The surface of spermidine N(1)-acetyltransferase covered by this 65-residue minibinder had three parts: a helical patch of leucine, valine and aromatic side chains, a neighbouring stretch of sheet rich in glutamate, and a strand and turn near the C-terminus that presented phenylalanine and isoleucine.

Target sequence: MPSAHSVKLRPLEREDLRYVHQLDNNASVMRYWFEEPYEAFVELSDLYDKHIHDQSERRFVVECDGEKAGLVELVEINHVHRRAEFQIIISPEYQGKGLATRAAKLAMDYGFTVLNLYKLYLIVDKENEKAIHIYRKLGFSVEGELMHEFFINGQYRNAIRMCIFQHQYLAEHKTPGQTLLKPTAQ

Starting binder: SRQPISILTILSKIRRMLPGSENFGRYFGAIAKFFIRLEKKEGREFTSEEADRLINEQIRELEAE

Folding the sequences together gives this model.
Amino acid sequence: MPSAHSVKLRPLEREDLRYVHQLDNNASVMRYWFEEPYEAFVELSDLYDKHIHDQSERRFVVECDGEKAGLVELVEINHVHRRAEFQIIISPEYQGKGLATRAAKLAMDYGFTVLNLYKLYLIVDKENEKAIHIYRKLGFSVEGELMHEFFINGQYRNAIRMCIFQHQYLAEHKTPGQTLLKPTAQ
Amino acid sequence: SRQPISILTILSKIRRMLPGSENFGRYFGAIAKFFIRLEKKEGREFTSEEADRLINEQIRELEAE
């Protein structure tokens, strides 16, 4: 059942870097990054500017009713082979509301219809059964297992690589009069 | 790829490589600081494969402490 909330993606802008920084910091980063938080943010901003025109990355703020609720990333975009890695983060305050699924669908639509990608893939901890279940419902399939990909809490853990292809997405999400995003000329 | 990746992609990699870590905050911060210092103070840039390798090396060093 669709939520009553308005969920949208908009491109990440430089002004959003503080939000991105806070997403990481709610669990960790500012407590250990630098003893002077302002300097850490300035340095992050300067390094961001070096890659602002990088065609191998696309980042979007997830908005829920006009408020920042998360981040979607398409990284490792290969325009020759038409593939990219997908990642999503939902702010803790917005978790449990189905936003990850809705934001993921919008990002997949952008990747498959606007960027004309052929394949989207992701990497997830093999033990994260809930995330794997969600991705299967979105149409992703396991394409491989990465042995000992993570070293966590003193142990090596395997990762699962999952993927979905453009034709699968379009067949499942294209019905008469229904389009999430329209392709743009490239 | 020989193309350098952005600091935001490096941070995304660190986040992805610490799923369920009891030390997530400490490790993320230490590793992010490592990369930012190298990029800002030494002018280093990293490819995706190089970043993956270095992140794993930093995690192993932190786990050994």
């Amino acid at each position: 059942m669709p939520s009553a909330h308005s969920v949208k993606l908009r491109p990440l802008e430089r002004e959003d870097l503080r939000y991105v920084h806070q997403l990481d910091n709610n669990a960790s980063v500012m407590r250990y990054w630098f003893e002077e938080p302002y300097e850490a943010f300035v340095e992050l901003s300067d390094l961001y500017d070096k890659h602002i025109h990088d065609q191998s990355e696309r980042r979007f703020v997830v908005e829920c009713d006009g408020e920042k609720a998360g981040l979607v990333e398409l990284v490792e975009i290969n325009h020759v082979h038409r593939r990219a890695e997908f990642q999503i983060i939902i702010s803790p305050e917005y978790q449990g509301k189905g936003l990850a699924t809705r934001a993921a669908k919008l990002a997949m639509d952008y990747g498959f219809t606007v960027l004309n990608l052929y394949k989207l893939y992701l990497i997830v901890d093999k033990e994260n059964e809930k995330a794997i279940h969600i991705y299967r419902k979105l149409g992703f399939s396991v394409e491989g297992e990465l042995m000992h990909e993570f070293f966590i809490n003193g142990q090596y853990r395997n990762a699962i690589r999952m993927c979905i292809f453009q034709h699968q997405y379009l067949a499942e999400h294209k019905t008469p009069g229904q389009t999430l995003l329209k392709p743009t000329a490239q | 790829s020989r193309q350098p990746i952005s600091i935001l992609t490096i941070l995304s990699k660190i986040r992805r490589m610490l799923p369920g870590s009891e030390n997530f905050g400490r490790y993320f911060g230490a590793i992010a600081k490592f990369f930012i210092r190298l990029e800002k103070k030494e002018g280093r840039e990293f490819t995706s494969e190089e970043a993956d390798r270095l992140i794993n090396e930093q995690i192993r060093e932190l786990e050994a402490e």

The binder began with its first helix against the hydrophobic patch and acidic sheet, its second along the target's helices, and its third reaching the C-terminal strand. All structures and binding effects here were computed, and only experiments could confirm them.

## Step 1: Pro4→Arg and Leu18→Gly

Both binder residues were peripheral: Pro4, in the opening loop, grazed target His51 and Asp54, and Leu18, ending helix 1, grazed target Ile152. Predicted affinity decreased. Arg4 found no lasting partner, Gly18 remained marginal, and binder Pro19 lost its packing against target Asp125, Phe150 and Ile152. Glycine may have loosened the helix end that positioned this proline.

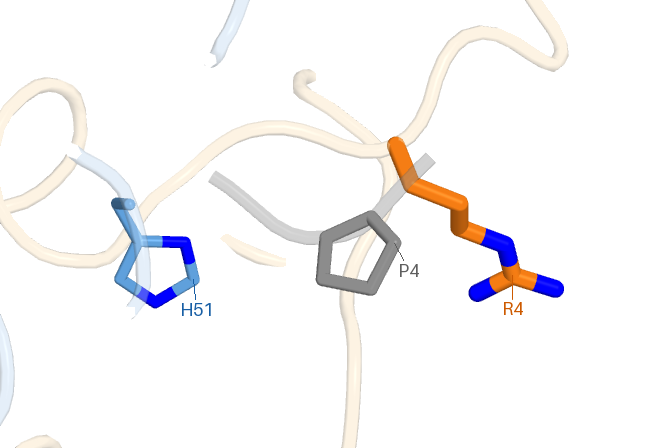
Pro4→Arg near target His51, with the old side chain gray, the new one orange and the target blue. These views use one predicted model apiece and draw its polar contacts as dashes; a bond that most other predictions lack is treated as absent in the text.

## Step 2: Ile36→Arg and Ile59→Phe

Binder Ile36, in helix 2, lay against target Trp33, Glu43 and Leu47, while Ile59, in helix 3, met target Phe151. The pair was predicted to be harmful. The variant could not be placed reliably, leaving no new contacts to interpret, though a charge beside tryptophan and leucine was a plausible liability.

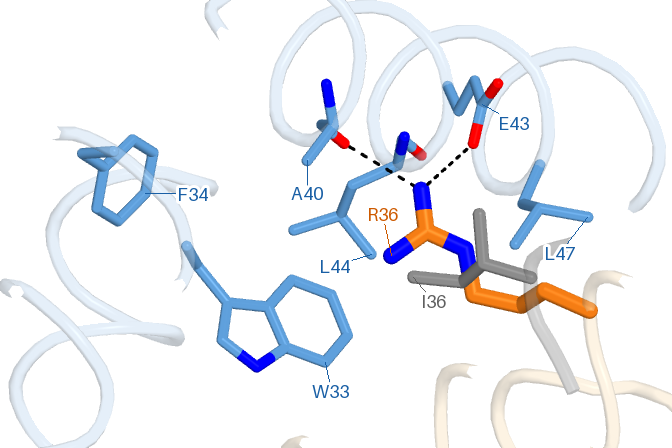
Ile36→Arg with target Trp33, Glu43, Leu44 and Leu47.

## Step 3: Leu11→Phe and Ile36→Trp

Aromatic rings replaced Leu11, a helix 1 residue that brushed target Asp24 and Leu44, and Ile36, beside target Trp33, Glu43 and Leu47. This was predicted to destabilize the complex. No dependable binding arrangement emerged, so crowding by the larger side chains, within the binder or at the interface, was only a guess.

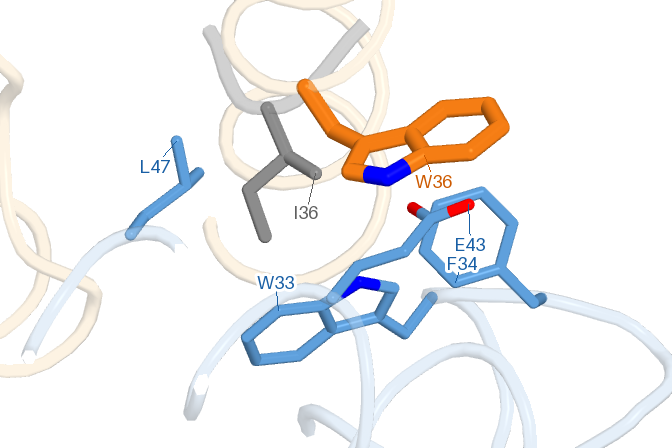
Ile36→Trp laid onto the earlier design's pose, with target Trp33, Phe34, Glu43 and Leu47.

## Step 4: Arg16→Tyr and Ser48→Phe

From helix 1, binder Arg16 formed a salt bridge with target Glu85 and leaned on Ile123; from helix 3, Ser48 hydrogen-bonded to target Glu76. Predicted affinity fell sharply, and the binder's position became uncertain. Both substitutions removed partners for carboxylates, which bulky neutral rings probably served poorly.

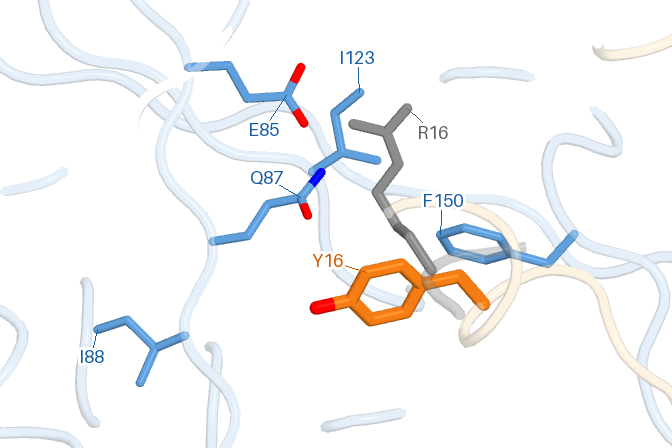
Arg16→Tyr among target Glu85, Gln87, Ile123 and Phe150.

## Step 5: Leu18→Asp and Ile36→Gln

Polar side chains replaced binder Leu18, at the fringe of target Ile152, and binder Ile36, on target Trp33, Glu43 and Leu47. The predicted effect was harmful, again without a trustworthy model of the complex. Arginine, tryptophan and glutamine at position 36 had now all accompanied losses, hinting at a preference for a compact hydrophobic residue, although none was tested alone.

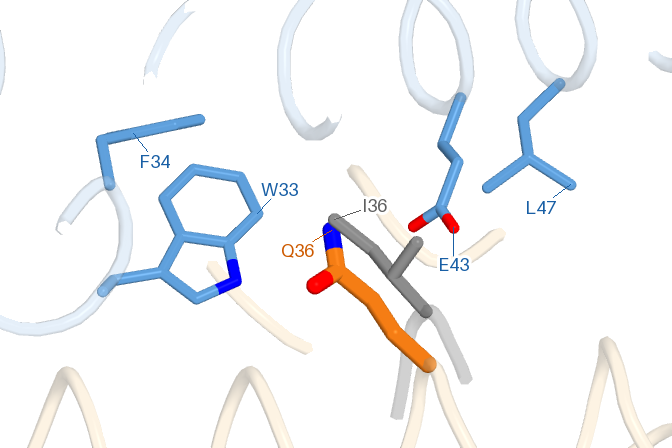
Ile36→Gln beside target Trp33, Phe34, Glu43 and Leu47.

## Step 6: Glu22→Leu and Phe28→Gln

Binder Glu22, in the loop after helix 1, touched target Asn153 and made a backbone hydrogen bond to it. Phe28, in helix 2, covered target Asp24 and Val29. Replacing them lowered predicted affinity. Leu22 held no stable contact, Gln28 only skimmed Asp24, and binder Gly20 also lost its bond to Asn153. Either a displaced loop or the loss of hydrophobic cover on Val29 could have been responsible. The starting sequence remained the working design.

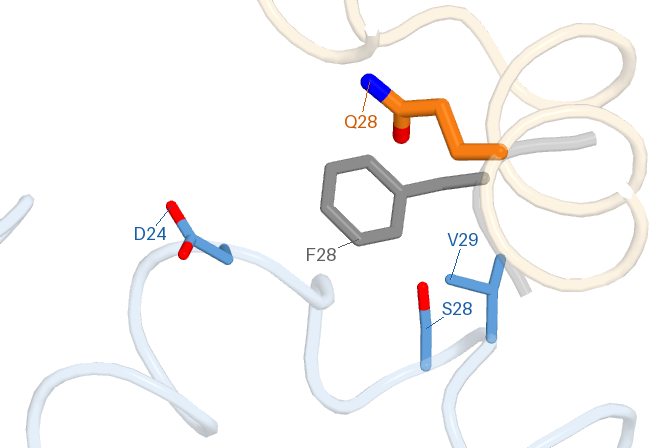
Phe28→Gln with target Asp24, Ser28 and Val29.

## Step 7: Lys33→Arg and Glu39→Met

In the binder's helix 2, Lys33 scarcely reached target Tyr32 and Trp33, and Glu39 rested on target Leu47. Predicted affinity increased, and both substitutions entered the working design.

Arg33 packed against target Glu36 and formed a salt bridge with it, and Met39 kept the Leu47 contact, although the bridge from binder Glu45 to target Lys50 disappeared. Arginine's broad charged head suits a carboxylate, and methionine is a more natural neighbour for leucine than glutamate is, so either could have contributed.

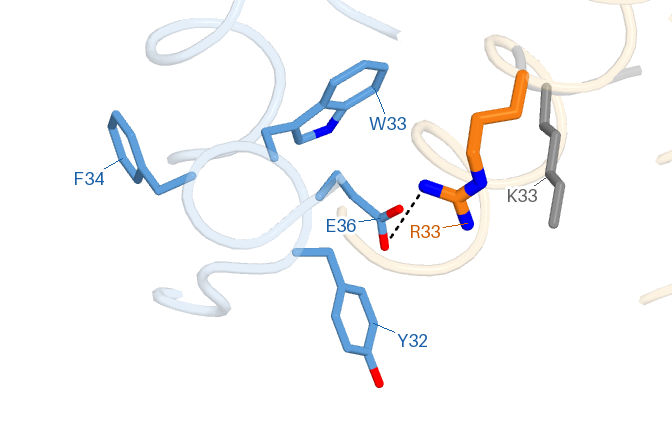
Lys33→Arg with target Tyr32, Trp33, Phe34 and Glu36.

## Step 8: Met17→His and Gly29→Ile

Binder Met17, in helix 1, sat against target Phe150, while Gly29, in helix 2, made only glancing contact with target Trp33. The pair was predicted to stabilize the complex and was carried forward.

His17 stayed on Phe150, and Ile29 now reached across target Ser28, Val29 and Tyr32. Elsewhere, binder Leu8 gained target Val20, and target Glu76 traded a salt bridge with binder Lys13 for a hydrogen bond with Ser1. Filling the space above a glycine with a hydrophobic side chain was an attractive explanation, but this step did not separate the substitutions.

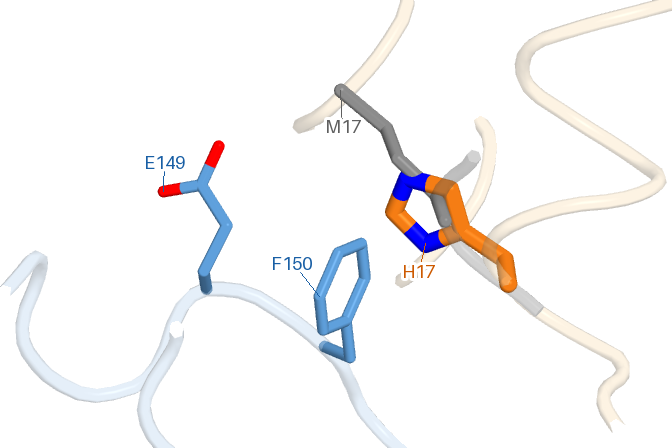
Met17→His beside target Glu149 and Phe150.

## Step 9: Pro19→Ala and Phe28→Tyr

By now the binder's loop residue Pro19 contacted target Ile152, and its Phe28 contacted target Val29. These substitutions were predicted to be helpful and joined the working design.

Tyr28 retained Val29, with no evident partner for its hydroxyl. Ala19 left the interface, but binder Ser21 and Tyr27 settled against Ile152, and binder Arg16 regained target Ile123. Removing proline may have let the loop fit differently, though the trade included losing contacts from binder Phe24 to Val29 and from binder Ile36 to target Trp33.

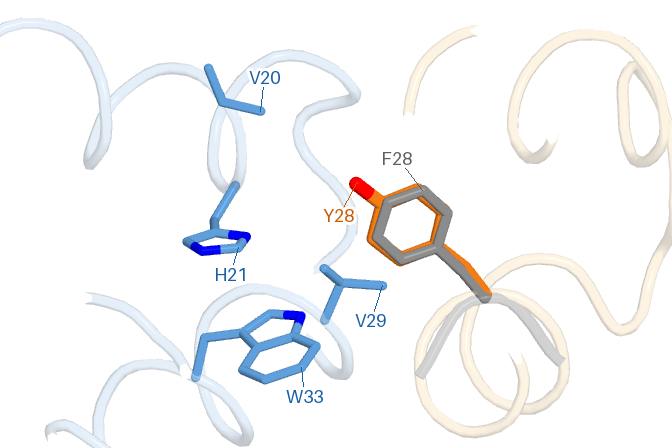
Phe28→Tyr among target Val20, His21, Val29 and Trp33.

## Step 10: His17→Tyr and Ile36→Arg

Binder His17 lay on target Phe150, and binder Ile36 on target Glu43 and Leu47. With both replaced, predicted affinity went down. Tyr17 added a hydrogen bond to target Glu149 and Arg36 a salt bridge to Glu43, but position 36 gave up Leu47, and binder Ser21 and Tyr27 left target Ile152. The new polar bonds, which compete with water, perhaps failed to repay the lost hydrophobic packing.

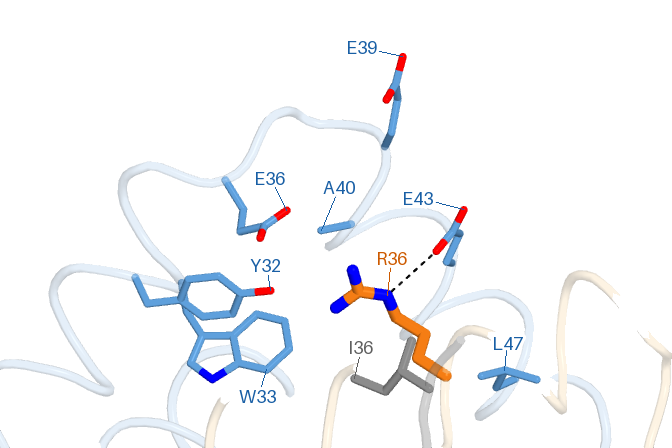
Ile36→Arg with target Trp33, Ala40, Glu43 and Leu47.

## Step 11: His17→Phe and Gly25→Pro

This step changed binder His17, on target Phe150, and Gly25, which lightly touched target Asn26, Ser28 and Val29 from early in helix 2. The modelled complex was destabilized. Phe17 kept Phe150 and Pro25 pressed against Asn26 and Ser28, while binder Arg16, Ser21 and Phe24 lost target Ile123, Ile152 and Asn26, respectively. A rigid proline may have shifted its neighbours, but the phenylalanine could not be excluded.

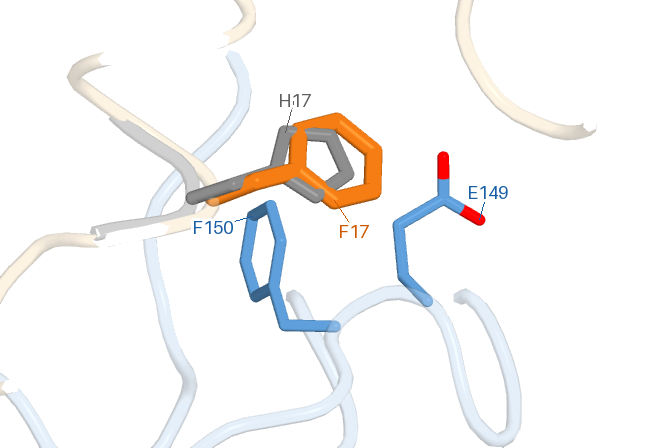
His17→Phe next to target Glu149 and Phe150.

## Step 12: Ser6→Leu and Arg16→Met

Binder Ser6, just before helix 1, touched target His51 and hydrogen-bonded to Glu57 through both backbone and side chain. Binder Arg16 paired with target Glu85, bonded to Gln87 and lay along Ile123 and Phe150. The substitutions were predicted to be harmful. Leu6 kept the backbone bond and Met16 contacted Gln87 and Phe150, but the side-chain hydrogen bonds and salt bridge were gone. Packing alone seemed a poor exchange on this acidic surface.

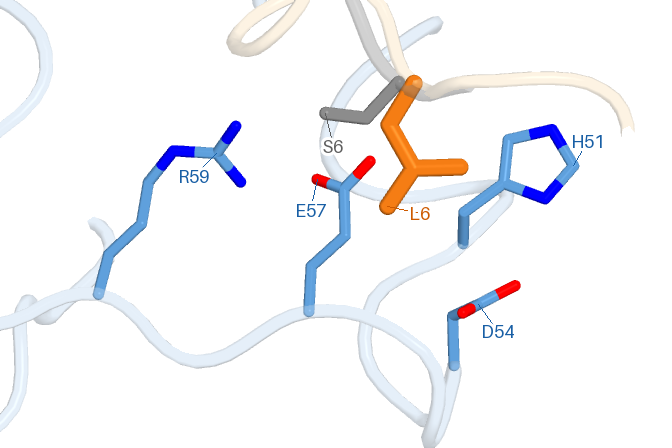
Ser6→Leu with target His51, Asp54, Glu57 and Arg59.

## Step 13: Ser6→Leu and Thr9→Glu

Binder Ser6, the partner of target His51 and Glu57, was changed together with Thr9, which hydrogen-bonded from helix 1 to target Glu57 and Arg59. A large decrease in predicted affinity followed. Leu6 now lacked even the backbone bond, and Glu9 sat close to target Glu57, Glu76 and Glu85. Since the same leucine had accompanied a smaller loss in step 12, charge repulsion at Glu9 was a likely aggravating factor.

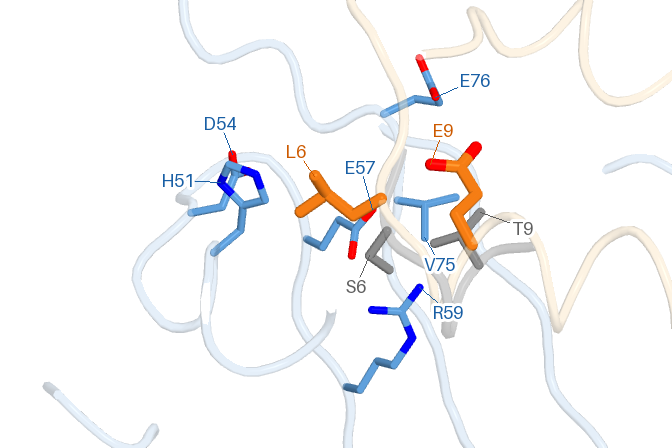
Thr9→Glu and Ser6→Leu among target His51, Glu57, Arg59, Val75 and Glu76.

## Step 14: Ser6→Tyr and Tyr28→Asp

A ring replaced binder Ser6, by target His51 and Glu57, and an acid replaced binder Tyr28, on target Val29. This was predicted to be very harmful, and no binding mode could be assigned with confidence. Losing the serine's hydrogen bond may have mattered, as may exchanging aromatic packing for a negative charge near target Asp24.

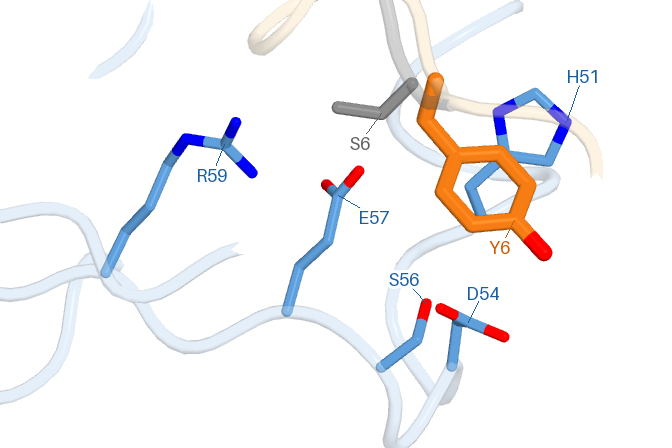
Ser6→Tyr near target His51, Asp54, Ser56, Glu57 and Arg59.

## Step 15: Pro4→Arg and Leu8→Asp

Binder Pro4 hardly met target Asp54, whereas Leu8, in helix 1, nestled among target Leu17, Val20, Tyr48 and Arg59. The pair was predicted to destabilize the complex severely, leaving no reliable structure. Arg4 had been part of a milder loss in step 1, so suspicion fell on Asp8: burying a carboxylate in a largely hydrophobic pocket is costly.

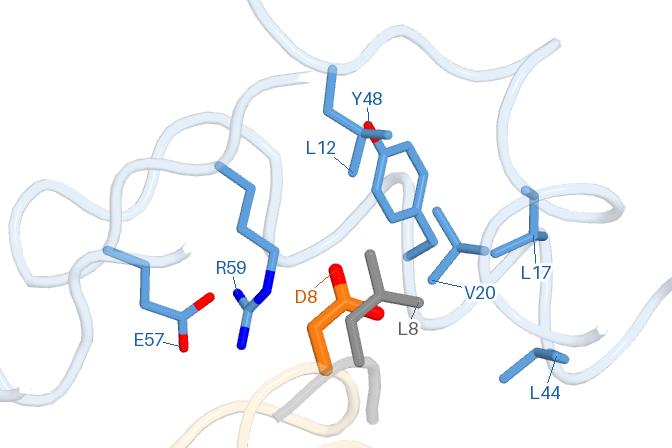
Leu8→Asp with target Leu17, Val20, Leu44, Tyr48 and Arg59.

## Step 16: Asp52→Gly and Ile59→Tyr

In helix 3, binder Asp52 lay near the like charge of target Glu149, and binder Ile59 rested on target Phe151 and Ile152. Predicted affinity dropped steeply. The local contacts did not explain this, since Gly52 removed the repulsion and Tyr59 kept its packing while bonding to the backbone of target Asn153. Glycine may have weakened the helix, and more distant contacts were lost, including binder Leu8 with target Val20.

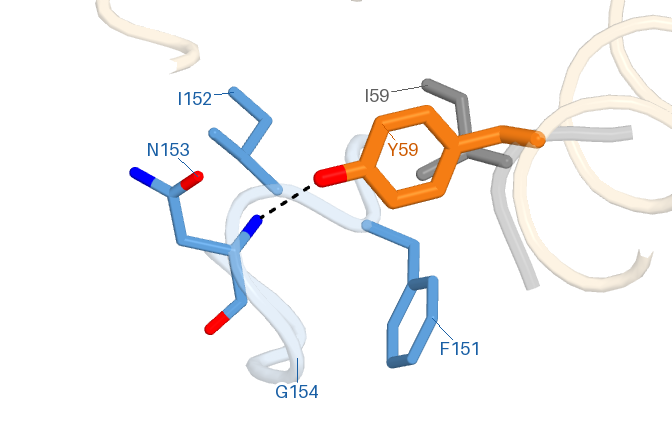
Ile59→Tyr beside target Phe151, Ile152, Asn153 and Gly154.

## Step 17: His17→Ala and Ile29→Gly

These substitutions trimmed binder His17, on target Phe150, and binder Ile29, on target Val29 and Tyr32. Predicted affinity decreased. Ala17 only grazed target Phe150, Phe151 and Ile152, and Gly29 was similarly tenuous at target Tyr32 and Trp33. As in step 8, side-chain bulk seemed useful at one or both positions.

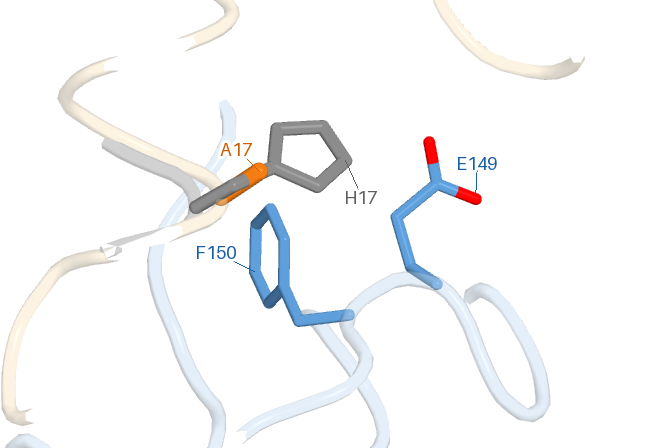
His17→Ala with target Glu149 and Phe150.

## The resulting design

The best design was the one from step 9, with predicted binding far better than at the start. It carried Met17→His, Pro19→Ala, Phe28→Tyr, Gly29→Ile, Lys33→Arg and Glu39→Met. In its model, binder Arg33 engaged target Tyr32 and Glu39 in place of Glu36.

Final binder: SRQPISILTILSKIRRHLAGSENFGRYYIAIARFFIRLMKKEGREFTSEEADRLINEQIRELEAE

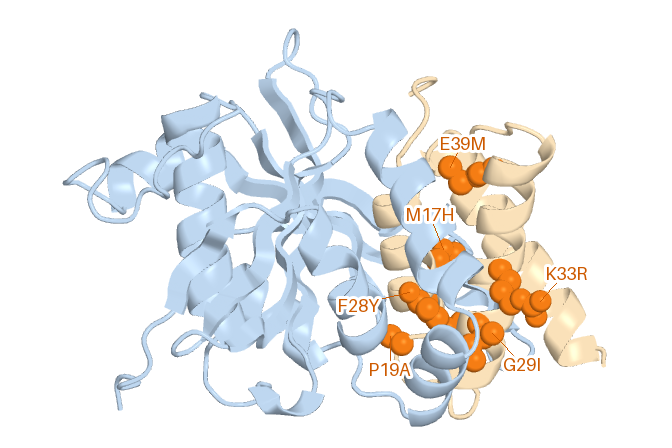
The whole final complex, with the target pale blue, the binder pale orange and side chains that differ from the start as orange spheres.

## What this target wanted

Substitutions always came in pairs, so preferences at single positions remained inferences. In and just before helix 1, the predictions favored hydrophobic Leu8 in the pocket of target Leu17, Val20 and Tyr48, with polar partners for the surrounding acids: small hydroxyl residues at binder positions 6 and 9 for target Glu57, and arginine at 16 for target Glu85. Binder Ile7, Ser12 and Arg15 also contributed contacts but were never varied.

Along helix 2, they favored an aromatic residue at 28 and isoleucine at 29 over target Val29 and Tyr32, arginine at 33 near the target's glutamates, and isoleucine at 36 with methionine at 39 against target Leu47. Binder His17, Ser21, Tyr27 and Ile59 covered the target's strand from Phe150 to Ile152, and variants with larger rings at 17 or 59 fared worse.

The predictions disfavored designs that put acids at binder positions 8, 9 or 28, removed the partners of target carboxylates, replaced Ile36 with something polar or bulky, or introduced glycine or proline into the helices. Added hydrogen bonds and salt bridges did not reliably raise predicted affinity when existing packing was lost.